How does a small protein cover a strip of greasy side chains while also satisfying the charges and amides along its border? That is the problem posed by a largely helical site on our target, an HTH hxlR-type domain-containing protein from the Terrabacteria group.

Here is the target: MFPRNTDVPVDTDPVTTDDSRDSPLDQACTVLEVVNRISGKWAIGILLLTTRGPMRFTELEREINGISRRMLTLTLRNLERDGLLTRTVHPTVPPRTEYEATPIARELYQTLLALTDWADRHGDTIATARETYDEQRIPTTSRQT

And here is our starting minibinder, 68 residues long: RKSAAREYREFFRKNYRMFRKILGGEAPYAERQLRRVEKSDLSDEGVALAYFAILAAAERRAERRRRR

Here is the predicted structure of the unmutated complex.
Amino acid sequence: MFPRNTDVPVDTDPVTTDDSRDSPLDQACTVLEVVNRISGKWAIGILLLTTRGPMRFTELEREINGISRRMLTLTLRNLERDGLLTRTVHPTVPPRTEYEATPIARELYQTLLALTDWADRHGDTIATARETYDEQRIPTTSRQT
Amino acid sequence: RKSAAREYREFFRKNYRMFRKILGGEAPYAERQLRRVEKSDLSDEGVALAYFAILAAAERRAERRRRR
């Protein structure tokens, strides 16, 4: 009689424990992970501003109403860590640091635009398909007119 | 309730000056689309994607108008 190990395939399946969760590449490629990295009002605001050109910290702070310096610092670091921003230090006196969206962030922007373009191009086709489906599921007696 | 869609819409309104600078005459268009997202049944993840996609599309429209 097995009191409580039945729901555990004790066995163990051949050690799938490590295989199923350890690949950083699998995690980095999931759609949910990408959405998580770009979701967030501060991140989206910073990306919108920096796709137009380099921005300094004080410029970003001024342009984004309500962001604290701590939140701006953390968000910039996370975006840089994710490869979505580049930080450049210019050797002026005093030194100036600028942030700009990377090529992969710009590519993400284009992917989002492509989705909206697809929706715009095919909206009528999708609406027609839905109407056709609904007509075929309506009993024929309602089609006598 | 305190949904992602409401948080994004509030951010847009609090930062309307910034969005107007970026989006120009397309800022009202973006606001209308964001209002539709707020009324939708999308998950939080779907709202985030829609928000970003709407802003990207509005910015492209504004870019075409502003530098031409």

The binder's first helix lies along target K41, W42, L49, E63 and N65, while its third covers target V35, I44, L48, Y109 and L112. Every structure and binding outcome I describe is computed, and none is measured. Each mutant is built on, and compared with, the best design so far, which I call the template.

We begin with F11D+M18V+E45W. On the first helix, F11 rests against target K41, W42, G45 and I64, and M18 against target L49; on the third, E45 touches target V35. Scored against the target, this mutant shows a large predicted loss in affinity. No reliable bound arrangement emerges. Putting a carboxylate where a phenyl ring sat is a plausible cause, but the replacements cannot be separated.

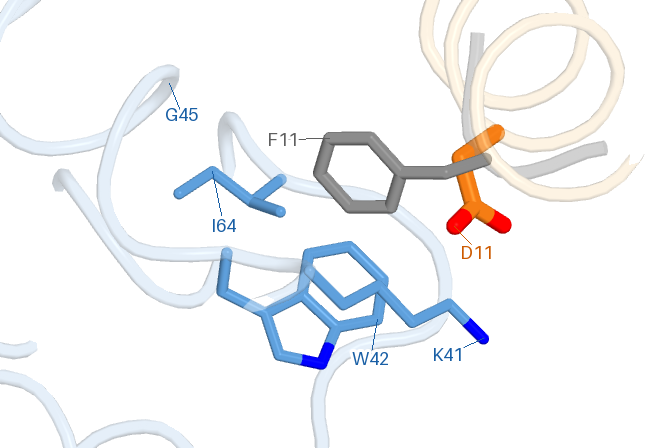
F11D beside target K41, W42, G45 and I64, with the old side chain gray, the new one orange and the target's residues blue. These views use one predicted model apiece and draw its polar contacts as dashes; some don't hold up in repeat predictions, and the text doesn't count them.

In M18V+K21R+F52W, we alter the methionine on target L49, the lysine paired with target E63, and the third-helix ring seated among target I38, I44, L47, Y109 and L112. For the modelled complex, this is an affinity-reducing change. The binder's placement is uncertain, so I can only suggest that tryptophan is too bulky for that pocket.

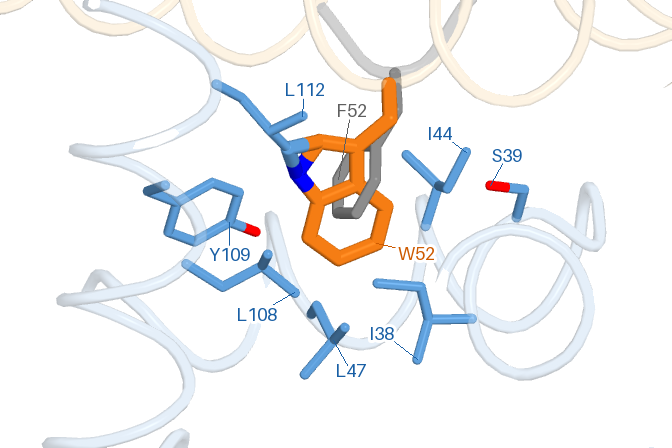
F52W among target I38, I44, L47, Y109 and L112.

K14Q replaces a first-helix lysine whose backbone hydrogen-bonds to N65, in a target loop. Predicted affinity goes up, and Q14 enters the template. The backbone bond remains, and the glutamine also leans against target N65, so a neutral amide may simply lie more comfortably along this loop.

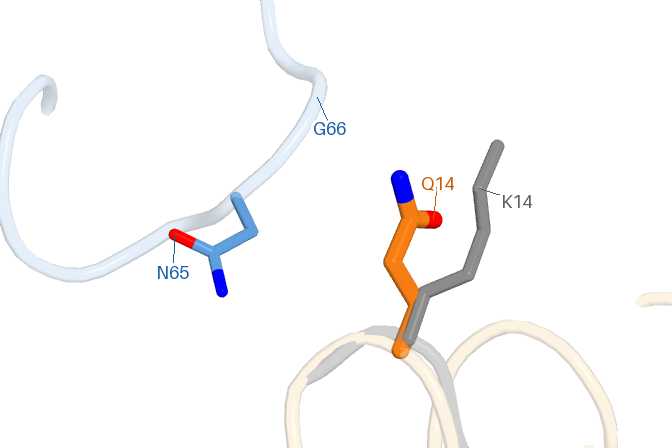
K14Q next to target N65 and G66.

L49A shortens a leucine on the binder's third helix that touches target V35. The binder bearing it is expected to stick less well than the template. Alanine finds no lasting contact, binder A53 leaves target L112, and binder E59 loses its salt bridge to target R52. The leucine probably helps seat the whole helix.

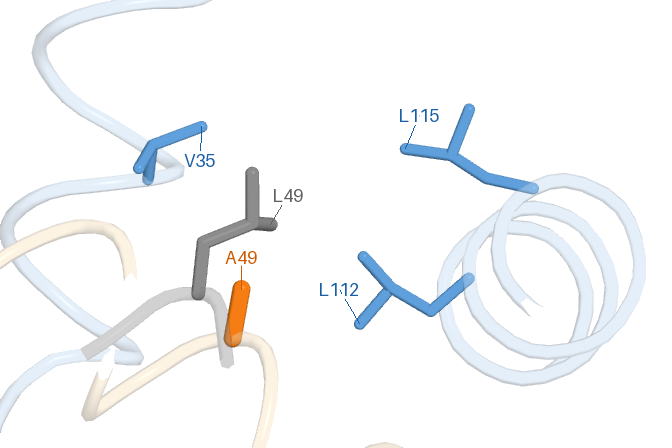
Binder L49A near target V35, L112 and L115.

F11Y adds a hydroxyl to the ring lying against target K41, W42 and I64. The calculation returns a loss in affinity. Tyrosine hydrogen-bonds to the backbone of target K41 but gives up I64, and binder A53 parts from target L112. Apparently the new bond does not repay the disturbed nonpolar packing.

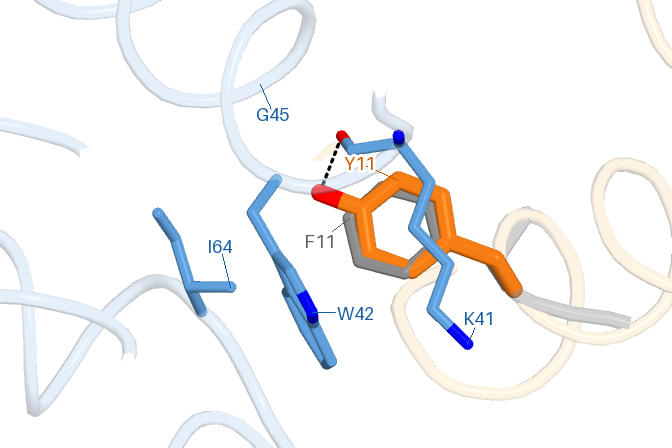
F11Y with target K41, W42, G45 and I64.

A56V enlarges a third-helix alanine facing target Y109 and L113. In the predicted complex this enhances affinity, and the template takes V56. Valine also reaches target L112, suggesting that its branches fill spare hydrophobic space. Elsewhere, a salt bridge forms between binder E7 and target K41, while that between binder R60 and target D117 disappears.

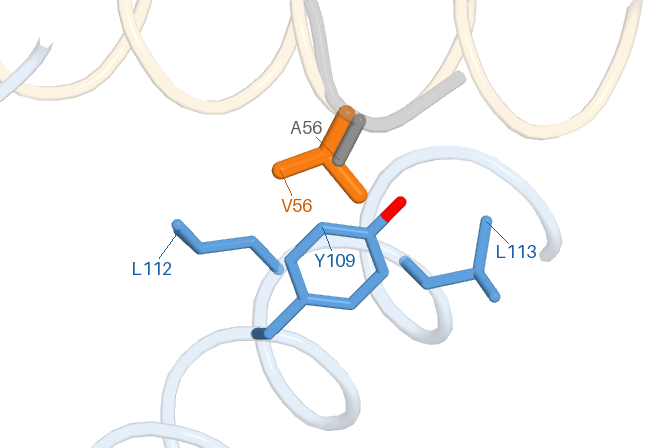
A56V facing target Y109, L112 and L113.

Y8N replaces a first-helix tyrosine that lies on target K41 and hydrogen-bonds to the backbone of target S39. Computed affinity goes down. Asparagine only grazes K41, the binder's E7 salt bridge breaks, and its F52 loses target L48. A short polar side chain presumably covers the lysine's hydrocarbon stem poorly.

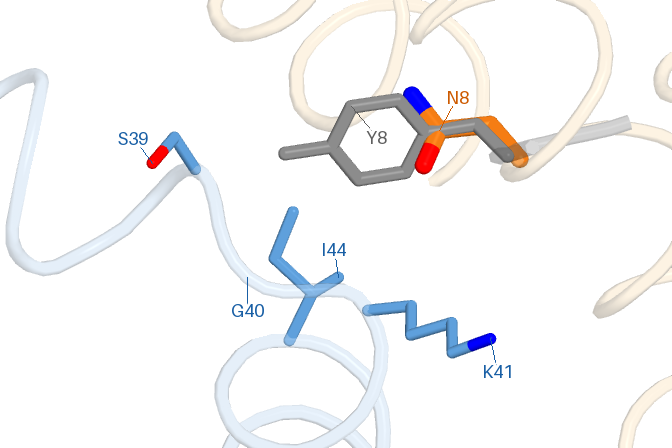
Y8N beside target S39, G40, K41 and I44.

A27V sits on the binder's second helix, where alanine has no persistent contact with the target. This mutant is predicted to stick about as well as the template, which keeps A27. Valine makes no lasting contact either, which likely explains the indifference.

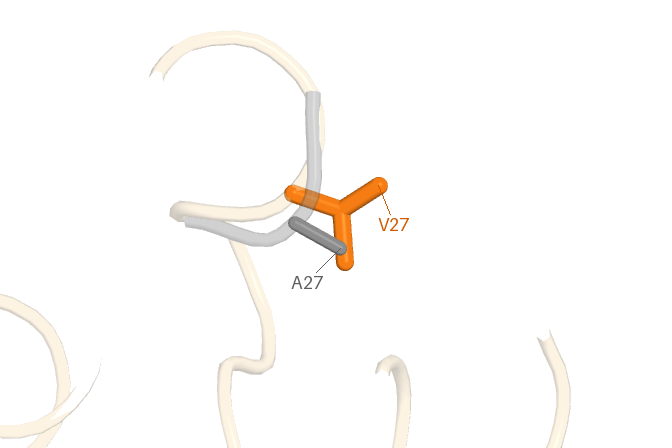
A27V, with no target residue close enough to draw.

Y8W puts a larger ring in place of the tyrosine at target S39 and K41. Against the target, we get a predicted loss in affinity. Tryptophan spreads over target S39, G40, K41 and I44, yet the hydrogen bond goes, along with binder E7's salt bridge and F11's contact with target I64. Its bulk may unsettle its neighbours.

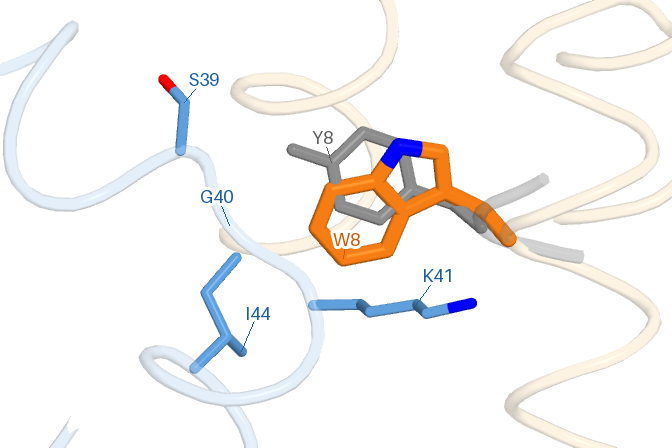
Y8W beside target S39, G40, K41 and I44.

Now take M18Y+K21R+V56L. In the template, M18 touches target L49 and I64, K21 pairs with target E63, and V56 meets target Y109, L112 and L113. The combination is modelled as strongly affinity-reducing. Arginine and leucine keep their predecessors' partners, while tyrosine trades target I64 for E63. Binder E7 and E59 lose their bonds to target K41 and Y109, respectively. Added bulk may shift both helices, though no single replacement can be blamed.

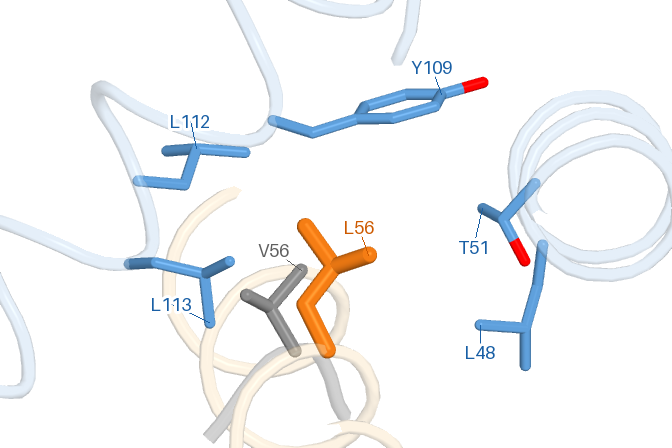
V56L among target L48, Y109, L112 and L113.

Y8L+E45K+Y51F changes the tyrosine at target S39 and K41, the glutamate on target L32 and V35, and a third-helix tyrosine on target I44. Predicted affinity rises, and all three replacements join the template. L8 still touches target K41, F51 keeps target I44, and K45 stays on target V35 while hydrogen-bonding to N36, although binder F11 loses target I64. The new bond or the greasier side chains could be responsible; we cannot tell which.

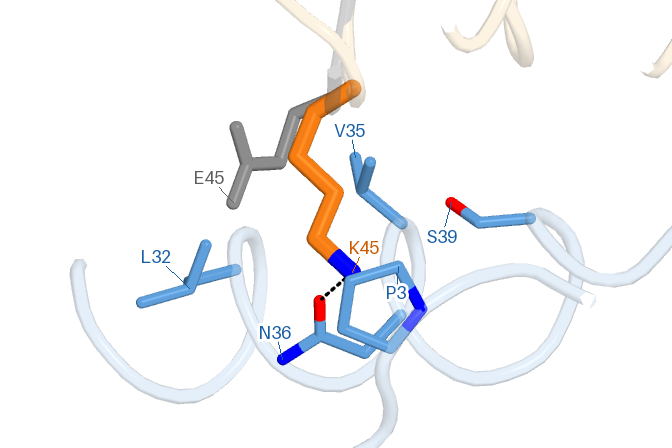
E45K near target L32, V35, N36 and S39.

V56A trims the valine on target Y109 and L113 back to alanine. This binder is expected to hold on more weakly than the template. Alanine keeps both partners, but target L48 exchanges binder F52 and L55 for F19 and I22. Valine is thus favored in two backgrounds, perhaps because it sets how the third helix lies.

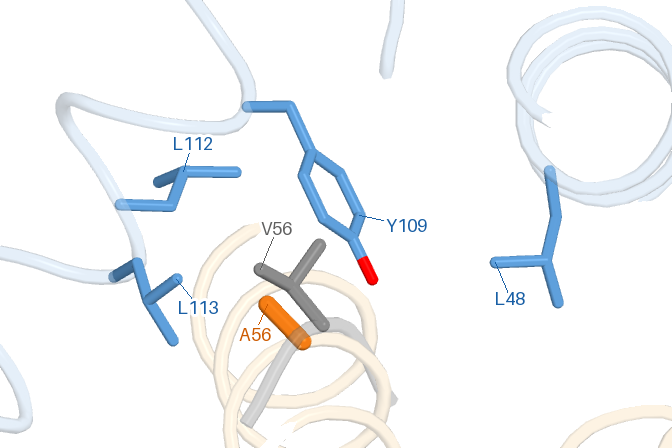
V56A with target L48, Y109, L112 and L113.

M18F makes the side chain on target L49 aromatic. The computed result is a large loss in affinity. Phenylalanine still touches that leucine, and binder N15 loses target I64, which hardly explains so big an effect. Possibly flexible methionine fits where a rigid ring cannot.

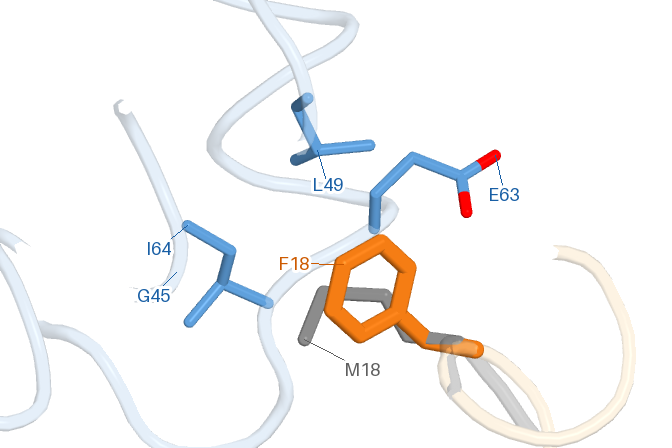
M18F near target G45, L49, E63 and I64.

R60D reverses the charge of a third-helix residue resting on target L113. In the modelled complex the change is roughly affinity-neutral, and the template retains R60. Aspartate touches the same leucine. With the salt bridge to target D117 already gone, charge seems to matter little here.

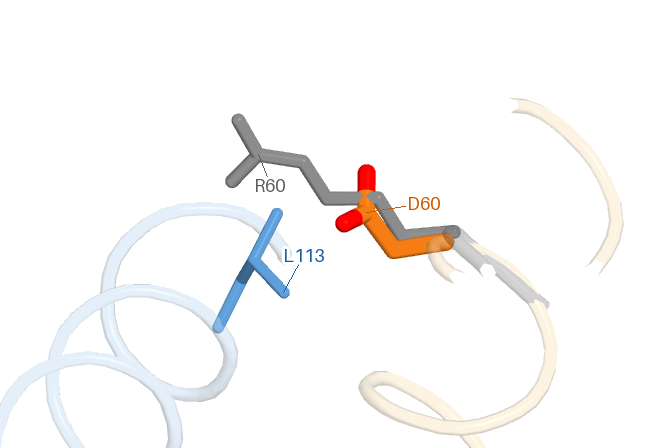
R60D beside target L113.

In L8W+F19L+E59A, we replace the leucine on target K41, a first-helix ring that just brushes target L48, and the third-helix glutamate bonded to target R52 and Y109. Predicted affinity falls steeply. W8 reaches target G40, K41 and I44, L19 remains marginal, and A59 makes neither polar bond. Binder E7, F51 and F52 lose target K41, I44 and L48, respectively. Crowding by tryptophan and the missing carboxylate may both contribute.

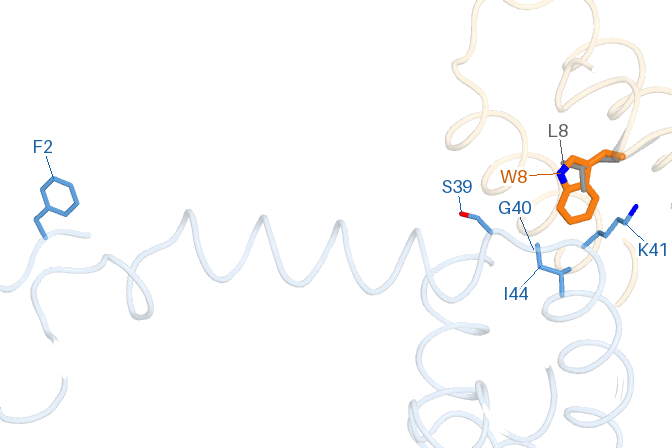
L8W with target S39, G40, K41 and I44.

A48K+F51R+R61H lies wholly on the third helix, where A48 touches target S39, F51 touches target I44, and R61 has no regular partner. The binder bearing these is predicted to stick far worse than the template. K48 hydrogen-bonds to target N36 and R51 to the backbone of target S39, while H61 stays unengaged. Binder K45 loses target V35 and N36. The likely lesson is that extra hydrogen bonds need not compensate for crowded positive charges and lost hydrophobic cover.

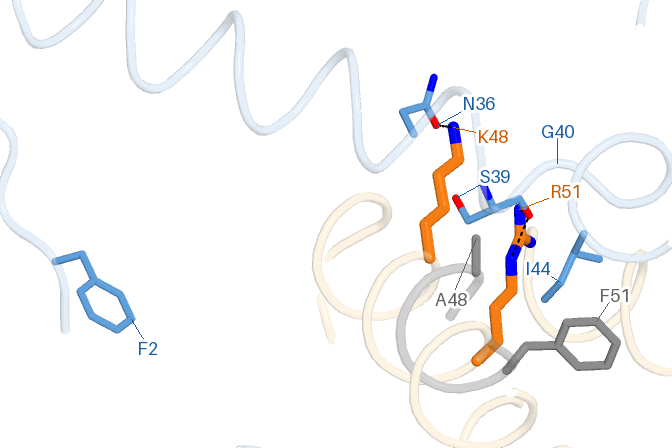
A48K+F51R near target N36, S39, G40 and I44.

E7S+F11L+R17P alters the first helix: the glutamate paired with target K41, the ring on target K41 and W42, and an arginine without a stable target contact. The prediction is a large loss in affinity. Serine drops the salt bridge, leucine keeps the ring's partners, and proline does not engage the target. Proline commonly disrupts helices, so it is a suspect, but either other replacement could share the blame.

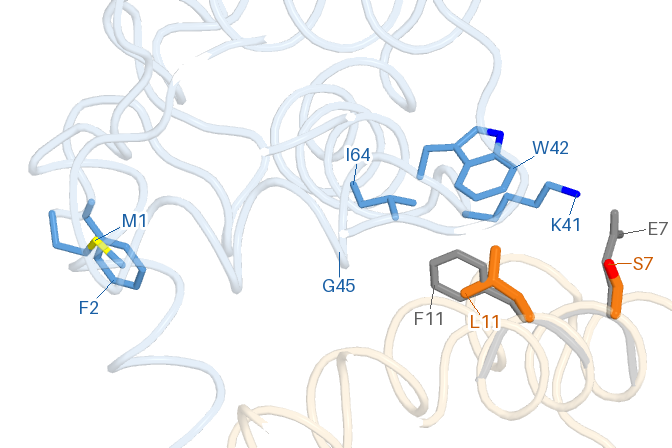
E7S+F11L beside target K41, W42, G45 and I64.

I22H replaces a first-helix isoleucine lying against target L49 and R52. For the computed complex, this reduces affinity. Histidine trades target L49 for L48, keeps R52 and adds a backbone hydrogen bond to it, while binder F52 loses target L48. A polar ring probably suits this leucine-rich patch less well.

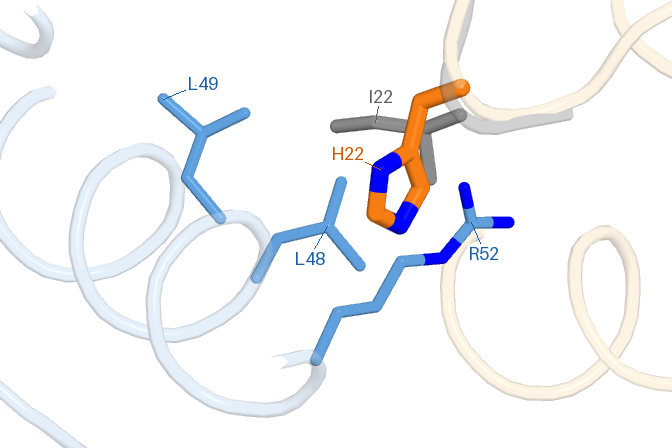
I22H with target L48, L49 and R52.

The best design is therefore Y8L+K14Q+E45K+Y51F+A56V, which has a confidently modelled interface and is predicted to bind far better than the start.

Its sequence is: RKSAARELREFFRQNYRMFRKILGGEAPYAERQLRRVEKSDLSDKGVALAFFAILVAAERRAERRRRR

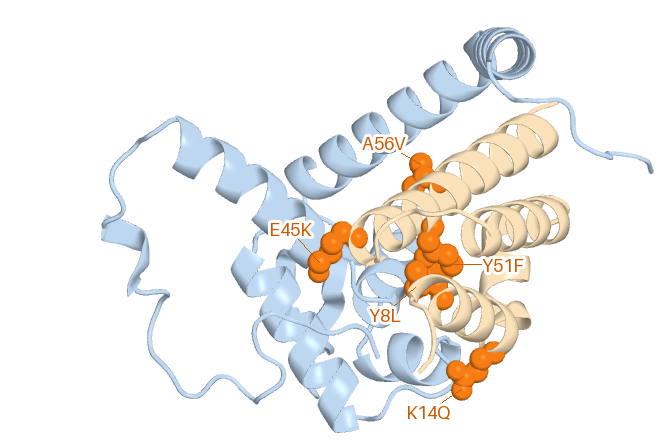
The whole final complex, with the target pale blue, the binder pale orange and side chains that differ from the start as orange spheres.

So what does this target want? The predictions favor a closely fitted nonpolar face on the binder's third helix: F52 among target I38, I44, L47, L48 and L112, F51 on target I44, and leucine at 49 and valine at 56 rather than alanine. On the first helix they favor phenylalanine at 11, glutamine at 14, flexible methionine at 18 and aliphatic isoleucine at 22. Position 8 appears to accept leucine or tyrosine more readily than asparagine or tryptophan.

Around that core, the favored design pairs E7 with target K41, K21 with target E63, K45 with target N36, and E59 with target R52 and Y109, although none of these binder residues is tested alone. Binder positions 27 and 60 tolerate the replacements tried. The predictions argue against rings at 18, added polarity at 11 and 22, and, less directly, tryptophan at 52, positive charges at 48 and 51, or a proline within the first helix. Above all, they discourage buying a hydrogen bond at the cost of nonpolar fit.